Designing an antibody Fv against a Big-1 domain-containing protein

The target was a Big-1 domain-containing protein from Pseudomonadota, and the sequence used may be just one of its domains.

Target sequence: MSYVSPENSKILYGSKPQVLADGTHAAVIKIRLRDHWNRPVSGRQTEIIADVPTAQITQPGPTDNEGLALAYVRSTVPGPVNVTARVLPIGQVIA

Starting Fv: VH: DVKLQESGGGLVQPGGSLKLSCAASGFTFSSYDMSWVRQTPEKRLEWVAYIHSSGAFTYYPDTVKGRFTISRDNAKNTLYLQMNSLKEDTAMYYCARHGESNGETIPMDVWGAGTTVTVSS VL: DIQMTQSPSSLSASLGGKVTITCKASQDVYKYVAWYQHKPGKGPRLLIHYASKLQPGIPSRFSGSGSGRDYSFSISNLEPEDIATYYCLQNNYLLTFGGGTKLEIK

A model of the two together, with the target as the first chain:
Amino acid sequence: MSYVSPENSKILYGSKPQVLADGTHAAVIKIRLRDHWNRPVSGRQTEIIADVPTAQITQPGPTDNEGLALAYVRSTVPGPVNVTARVLPIGQVIA
Amino acid sequence: DVKLQESGGGLVQPGGSLKLSCAASGFTFSSYDMSWVRQTPEKRLEWVAYIHSSGAFTYYPDTVKGRFTISRDNAKNTLYLQMNSLKEDTAMYYCARHGESNGETIPMDVWGAGTTVTVSS
Amino acid sequence: DIQMTQSPSSLSASLGGKVTITCKASQDVYKYVAWYQHKPGKGPRLLIHYASKLQPGIPSRFSGSGSGRDYSFSISNLEPEDIATYYCLQNNYLLTFGGGTKLEIK
Repeated sequence: MSYVSPENSKILYGSKPQVLADGTHAAVIKIRLRDHWNRPVSGRQTEIIADVPTAQITQPGPTDNEGLALAYVRSTVPGPVNVTARVLPIGQVIA
Repeated sequence: DVKLQESGGGLVQPGGSLKLSCAASGFTFSSYDMSWVRQTPEKRLEWVAYIHSSGAFTYYPDTVKGRFTISRDNAKNTLYLQMNSLKEDTAMYYCARHGESNGETIPMDVWGAGTTVTVSS
Repeated sequence: DIQMTQSPSSLSASLGGKVTITCKASQDVYKYVAWYQHKPGKGPRLLIHYASKLQPGIPSRFSGSGSGRDYSFSISNLEPEDIATYYCLQNNYLLTFGGGTKLEIK
């Protein structure tokens, strides 16, 4: 039974993605979930939330045995995009 | 006027099935995660099902996993709970909305008044 | 599973007084604790989420605090409308309620 620690979990890569505004190229977002003892949390679903409505997000699958999951962000509008992750079902926000 | 209204409760025999409905109004139903929570005769509150706003992700506690199925019809603004193989499930059943503020989920910020399910042998 | 141990199970207090209810989680829940008021014949009402954030429309005489495994909820200036059962909830992983505290006014 694995419980996510928001203090030991983070977006490892892509929390502020640089995205070409062509609607086809995607920035990669890498999420790492860890528990209280800093061990990987596998099989957990997150949802990536962008701060702008123009971002098109391919949501990640459940975390793997290393506690990792990948998501992708595309946009048709130039400008910065900031993302966060929330742990499902009703959980923690990982910055 | 955010409102949730449950229906479909009643008397059912052990091993039977029942499907609850929850009608939502006053908010954009498809934007919110939802849950079912029950209050037992001993006055304990127990969460029994969760569904993501899209319908794509569901979660259950072990006590009902495999017997209960939560679903939603976003076009009809309606949440459902299919309950099968009923046994120690007598309770008042509530539907509840999980709210949102500044990108964060707020647990069960709106509830209905409940519908009663009685399982009698 | 995260267990929430709520104390006391019942309380009796005078109008205008103050009461405090506690919940202890079986492990750290990182402030993902909410407090609900429940009156018979109605659905529960959310008062506080994220340990201390008061919901809109809830009077400031309701308050919450805590971190780690230890959380507290208080009502000051008790009014007759506060007669209810109060529940804590953790939402760190899945959803688990405390056992409830029945508040009576003497």

The site centred on the target loop from Leu88 to Val93. Around it lay the strand residues Glu47 and Arg86, the loop residues His36, Arg44 and Gln45, and the N-terminal stretch up to Glu7. Binder residues carry H: for the heavy chain or L: for the light chain, and target residues have no prefix. Numbering is sequential along each chain.

All structures and effects were computed, and none was determined by experiment. Each candidate was made from, and compared with, the parent sequence, meaning the best design so far.

Candidate 1. Applied to the parent sequence, H:Pro107→Tyr was predicted to disfavor binding strongly. This CDR-H3 proline had only grazed Ile90. The tyrosine variant could not be placed reliably on the target, so its contacts were unknown. A large ring may not have fitted, or the loop may have needed proline's rigidity. Proline stayed.

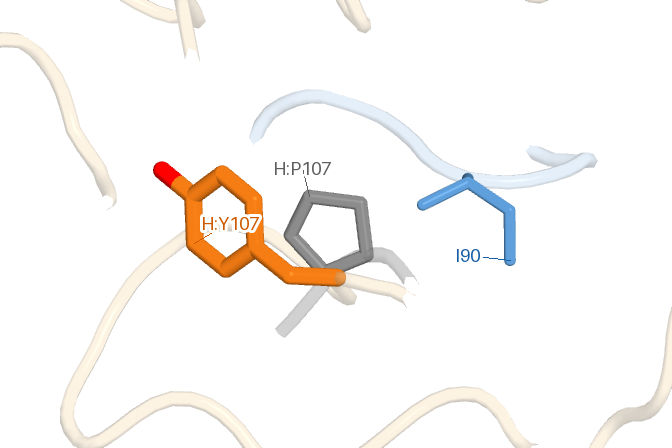
H:Pro107→Tyr beside Ile90, overlaid on the parent's pose, with the old side chain gray, the new one orange and the target blue. In every panel, a dashed line is a polar contact in that particular model; the discussion ignores those that don't recur across predictions.

Candidate 2. The predicted affinity of the H:Glu100→Ile variant came out ahead of the parent's. Neither side chain at this CDR-H3 position made a lasting contact with the target, so contacts did not explain the gain. Removing a charge or altering the loop's preferred shape may have helped indirectly. The edit was carried forward.

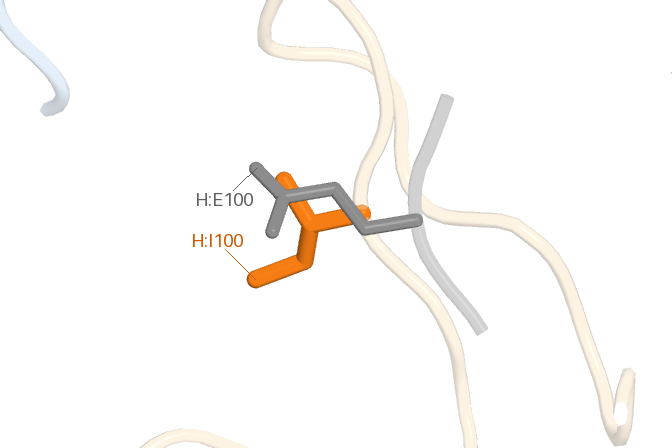
H:Glu100→Ile, with no target residue near enough to be drawn.

Candidate 3. The L:Tyr32→Glu variant was modelled as a worse binder than the parent. The CDR-L1 tyrosine had rested against Gln92 and hydrogen-bonded to the Val93 backbone. Glutamate lay against Gly91 and Gln92 and bonded to the Gln92 backbone instead. H:Thr105 and L:Tyr50 gained hydrogen bonds, but H:Thr105 left Ile90 and L:Asn92 lost a bond to Gln92. The new polar contacts apparently did not repay these losses, and tyrosine was kept.

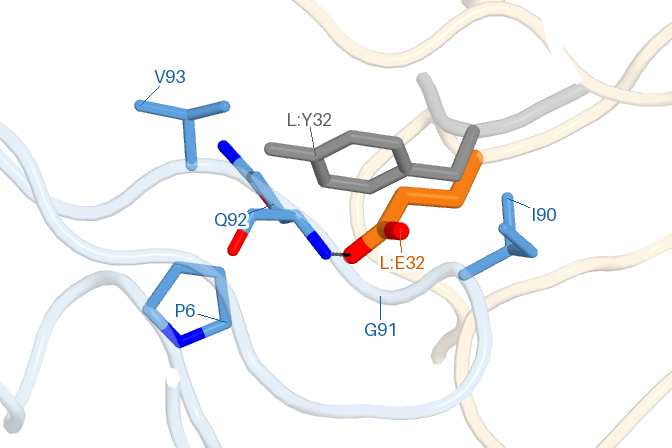
L:Tyr32→Glu with Pro6 and the target loop from Ile90 to Val93.

Candidate 4. It would seem that L:Asn92→Glu left predicted affinity lower. This CDR-L3 asparagine had packed against Gln92 and hydrogen-bonded to it through both backbone and side chain. Glutamate reached Tyr3 but kept only the side-chain bond to Gln92, while L:Tyr30 traded its packing along Ser5, Pro6 and Glu7 for His36. Added length or charge may have unsettled this region. The edit was dropped.

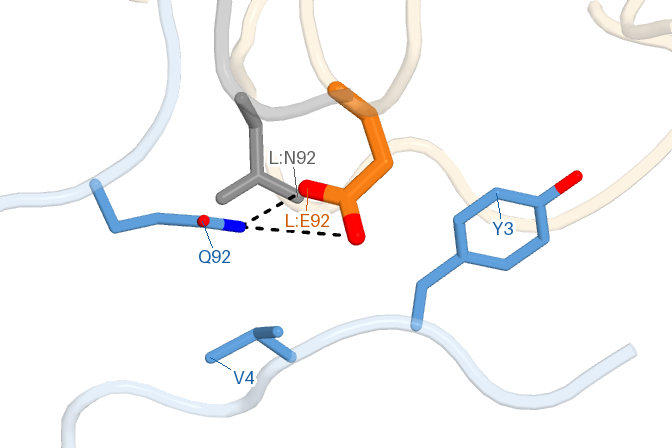
L:Asn92→Glu near Tyr3, Val4 and Gln92.

Candidate 5. H:Tyr59→Leu was a large computed regression from the parent. The CDR-H2 tyrosine had lain against Leu88 and Pro89, whereas the leucine variant gave no dependable binding arrangement. Aromatic faces often pair well with proline rings, which suggested that hydrophobicity alone was insufficient here. The parent was unchanged.

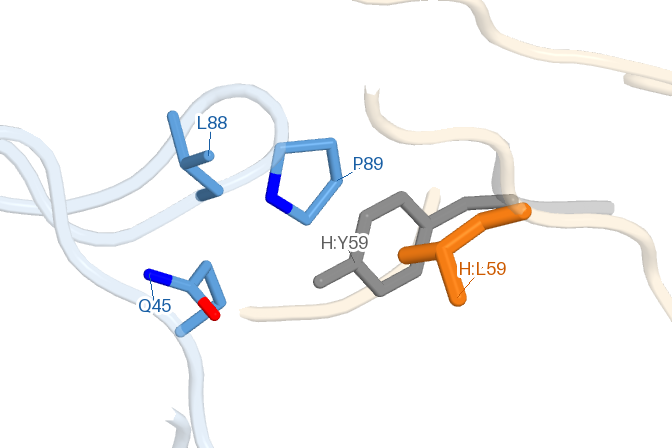
H:Tyr59→Leu with Gln45, Leu88 and Pro89.

Candidate 6. Applied together, L:Asp28→Ser + L:Asn92→Asp were predicted to disfavor binding. Neither residue at L:28, in CDR-L1, engaged the target steadily. L:Asp92 kept a side-chain hydrogen bond to Gln92 but lost the backbone bond and packing. L:Tyr30 again shifted toward His36, and L:Tyr32 lost its bond to Val93. Aspartate matches asparagine in size, hinting that charge was the trouble, although the paired edit prevented a firm assignment. Neither edit was kept.

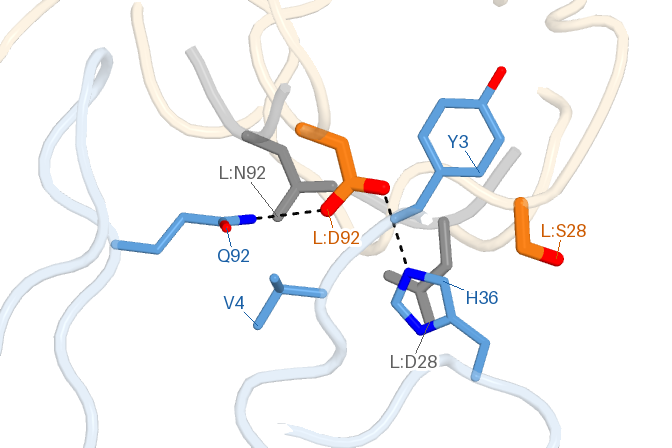
L:Asp28→Ser + L:Asn92→Asp with Tyr3, Val4, His36 and Gln92.

Candidate 7. The expected affinity of the H:His52→Lys + H:Tyr59→Ile variant came out far behind the parent's. In CDR-H2, histidine had hydrogen-bonded to Glu47 and touched Leu88, while tyrosine had covered Leu88 and Pro89. Lysine could in principle pair with Glu47, but no trustworthy pose emerged. Given candidate 5, losing the tyrosine ring might have sufficed, so the effect of lysine remained unknown. Both edits were discarded.

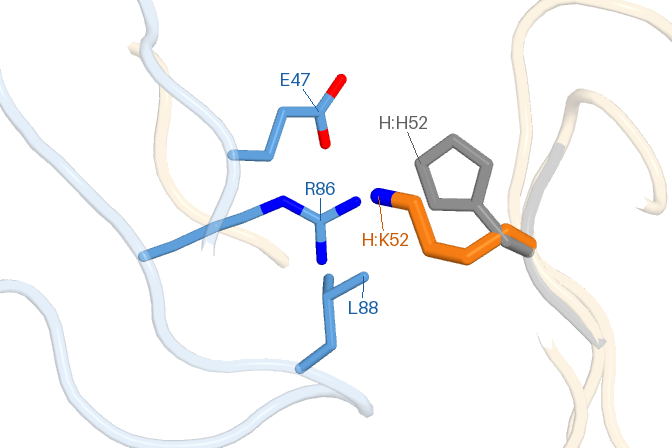
H:His52→Lys, overlaid on the parent's pose, with Glu47, Arg86 and Leu88.

Candidate 8. The H:Pro107→Gly variant was a worse predicted binder than the parent. Proline's glancing contact with Ile90 vanished, as did the hydrogen bonds from L:Tyr32 and L:Asn91 to the target backbone. Since both a larger and a smaller residue fared worse, proline probably served to shape CDR-H3, and it was retained.

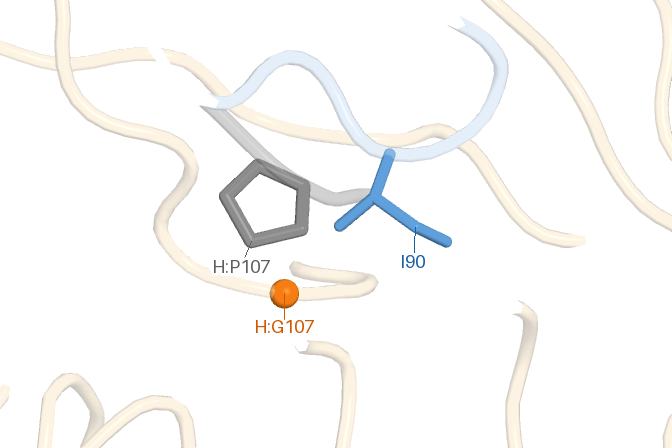
H:Pro107→Gly beside Ile90.

Candidate 9. L:Tyr30→Phe seemed to leave computed affinity about where it was. The CDR-L1 tyrosine had lain along Ser5, Pro6 and Glu7 and hydrogen-bonded to His36. Phenylalanine, lacking the hydroxyl, kept only the Ser5 and Pro6 contacts. The ring appeared sufficient in this background, but the edit was not adopted.

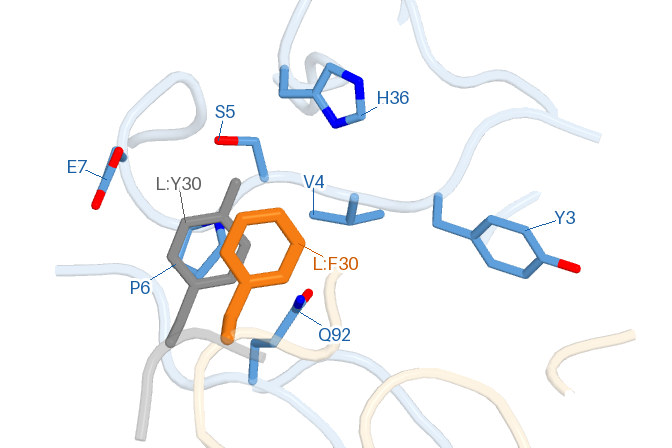
L:Tyr30→Phe among target residues including Ser5, Pro6, Glu7 and His36.

Candidate 10. H:Thr105→Val was a predicted improvement on the parent. Both residues sat against Ile90 from CDR-H3, and the only contact change was that L:Tyr30 left Glu7. Valine has nearly the shape of threonine, with a methyl in place of the hydroxyl, so it plausibly offered Ile90 a better nonpolar partner. The edit joined the parent sequence.

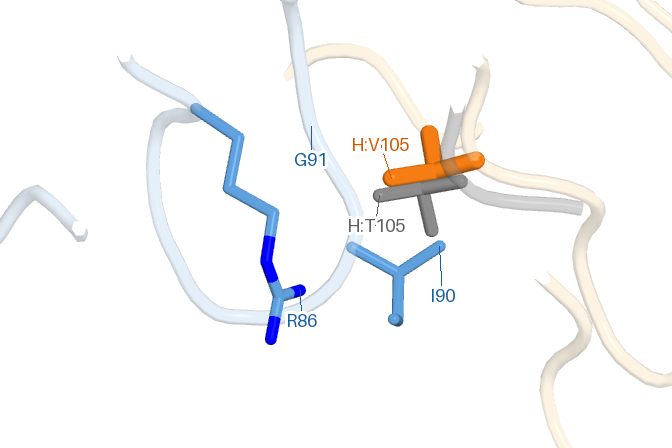
H:Thr105→Val with Arg86, Ile90 and Gly91.

Candidate 11. Applied to the new parent, H:Tyr59→Glu + L:Tyr32→Arg strongly disfavored modelled binding. Glutamate kept Pro89 but exchanged Leu88 for Ile90. Arginine kept the bond to the Val93 backbone but leaned on Pro6 instead of Gln92. Meanwhile H:Asp33, H:His98 and H:Val105 all lost their packing against Ile90. Placing a charge beside this hydrophobic patch was a likely cost, though neither edit was tested alone. Both tyrosines stayed.

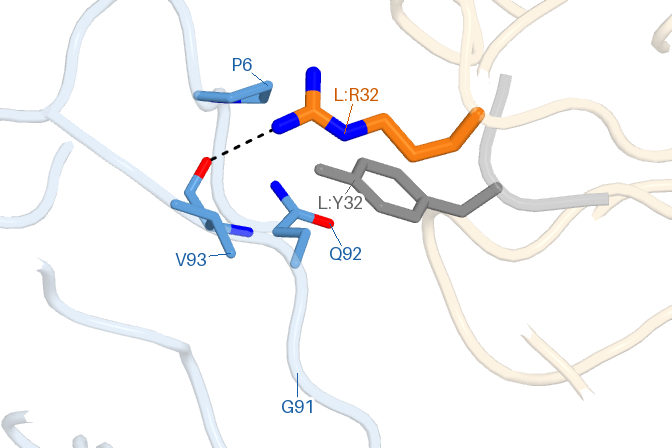
L:Tyr32→Arg with Pro6, Gly91, Gln92 and Val93.

Candidate 12. The predicted affinity of L:Tyr30→Phe, now set against a parent carrying H:Val105, came out behind. Tyrosine had touched Ser5 and Pro6, and phenylalanine kept both and added Glu7, so the contacts did not account for the decline. Comparison with candidate 9 showed that a neutral result need not transfer between backgrounds. The edit was left out.

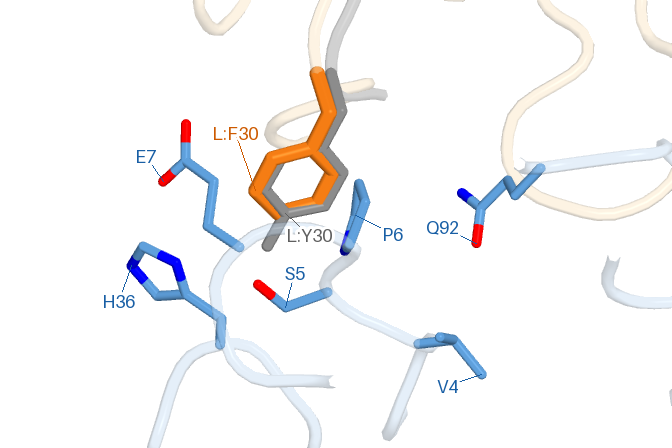
L:Tyr30→Phe with Val4, Ser5, Pro6, Glu7, His36 and Gln92.

Candidate 13. The H:Phe57→Tyr variant was computed to be about as good a binder as the parent. Either ring at this CDR-H2 position rested on Gln45 and Leu88. The added hydroxyl found no bonding partner on the target, which probably explained the tie. Phenylalanine remained.

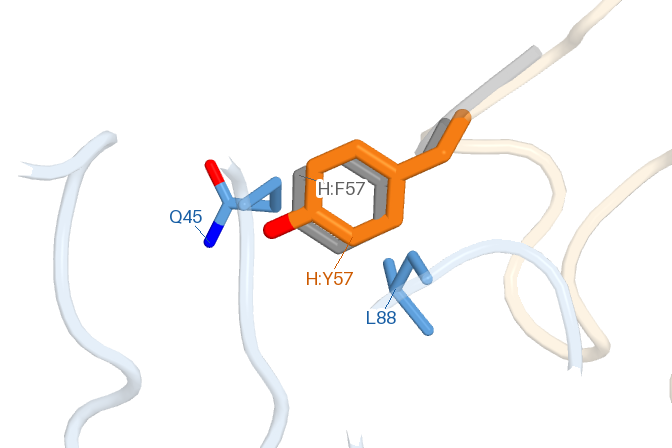
H:Phe57→Tyr beside Gln45 and Leu88.

Candidate 14. It appeared that L:Asn91→Asp left expected affinity lower. The CDR-L3 asparagine had hydrogen-bonded to the Ile90 backbone, whereas aspartate merely touched that residue. An amide can donate a hydrogen bond and a carboxylate cannot, so a charge may have been left unsatisfied in nonpolar surroundings. Packing also shifted: Ile90 lost H:Asp33 and H:Val105 but gained L:Leu95, and Pro89 exchanged L:Leu94 for L:Tyr93. The edit was rejected.

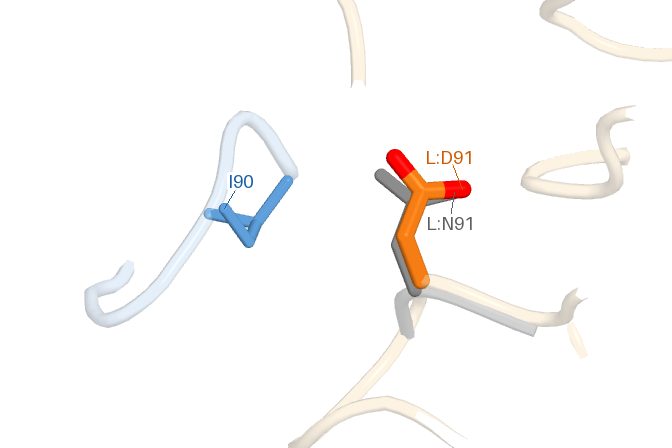
L:Asn91→Asp next to Ile90.

Candidate 15. L:Tyr30→Met was a modelled regression from the parent. Tyrosine had spanned Ser5 and Pro6, but methionine reached only Pro6, and H:Asp33 lost contact with Ile90. A flexible chain presumably covered this stretch less well than a flat ring. Tyrosine was kept.

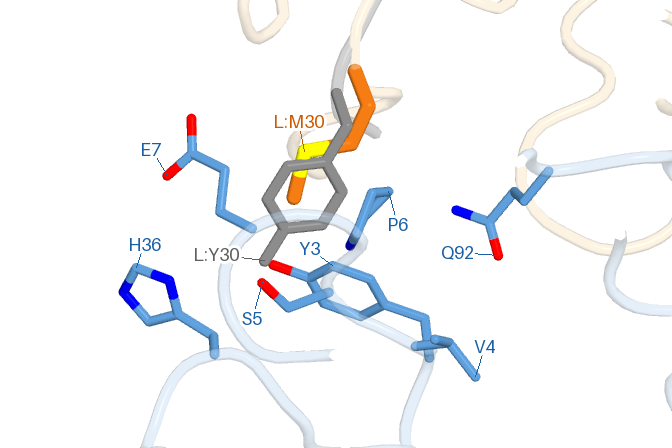
L:Tyr30→Met with the stretch from Tyr3 to Glu7, His36 and Gln92.

Candidate 16. Applied to the parent sequence, L:Val29→Ile + L:Asn91→Tyr was predicted to favor binding. Neither residue at L:29, in CDR-L1, held a target contact. Where L:Asn91 had bonded to the Ile90 backbone, tyrosine packed against Ile90 and Gly91 and formed a backbone-to-backbone hydrogen bond with Gly91. H:Val105 and L:Tyr32 also closed on Gly91, and L:Tyr30 regained Glu7. This fuller enclosure may have outweighed the loss of H:Asp33's contact with Ile90 and H:Tyr50's bond to Pro89, though the credit could not be divided between the edits. Both were carried forward.

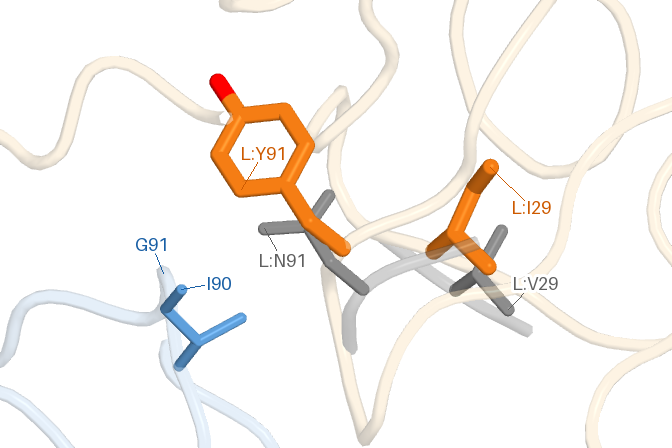
L:Val29→Ile + L:Asn91→Tyr with Ile90 and Gly91.

The best design overall was candidate 16, carrying H:Glu100→Ile + H:Thr105→Val + L:Val29→Ile + L:Asn91→Tyr. It was predicted to bind far better than the starting Fv, with moderate confidence in the modelled interface.

Final Fv: VH: DVKLQESGGGLVQPGGSLKLSCAASGFTFSSYDMSWVRQTPEKRLEWVAYIHSSGAFTYYPDTVKGRFTISRDNAKNTLYLQMNSLKEDTAMYYCARHGISNGEVIPMDVWGAGTTVTVSS VL: DIQMTQSPSSLSASLGGKVTITCKASQDIYKYVAWYQHKPGKGPRLLIHYASKLQPGIPSRFSGSGSGRDYSFSISNLEPEDIATYYCLQYNYLLTFGGGTKLEIK

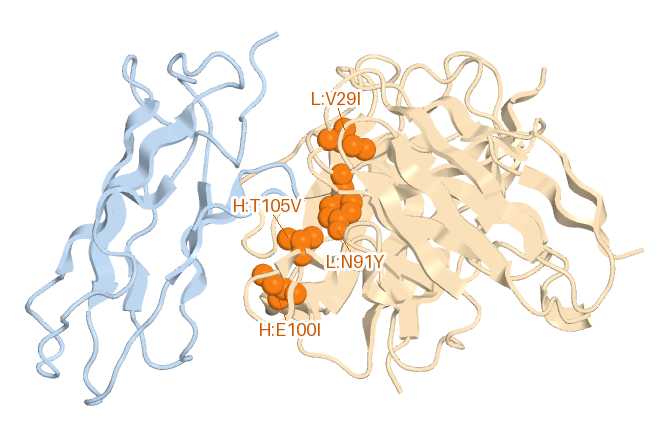
The final complex, with the target pale blue, the binder pale orange and the side chains that differ from the start as orange spheres.

Taken together, the predictions favored a binder that surrounded the target's Leu88 to Gly91 segment with aromatic and nonpolar side chains. These included tyrosines at H:50 and H:59, either phenylalanine or tyrosine at H:57, and valine at H:105, supported by H:His98, L:Leu94 and L:Leu95. Tyrosine at L:91 was favored in combination with isoleucine at L:29. Within CDR-H3, proline at H:107 and isoleucine at H:100 were preferred despite little or no direct contact.

Around that centre, the favored design kept specific polar pairs: L:Asn92 with Gln92, L:Tyr32 with the Val93 backbone, H:His52 with Glu47, and a salt bridge, never edited, between H:Asp33 and Arg86. L:Tyr30 and L:Tyr93 covered the target's N-terminal stretch, with tyrosine the most dependable choice tried at L:30. The predictions argued against giving up the rings at H:59, L:30 and L:32, against replacing H:Pro107, and against placing acidic side chains at L:32, L:91 or L:92.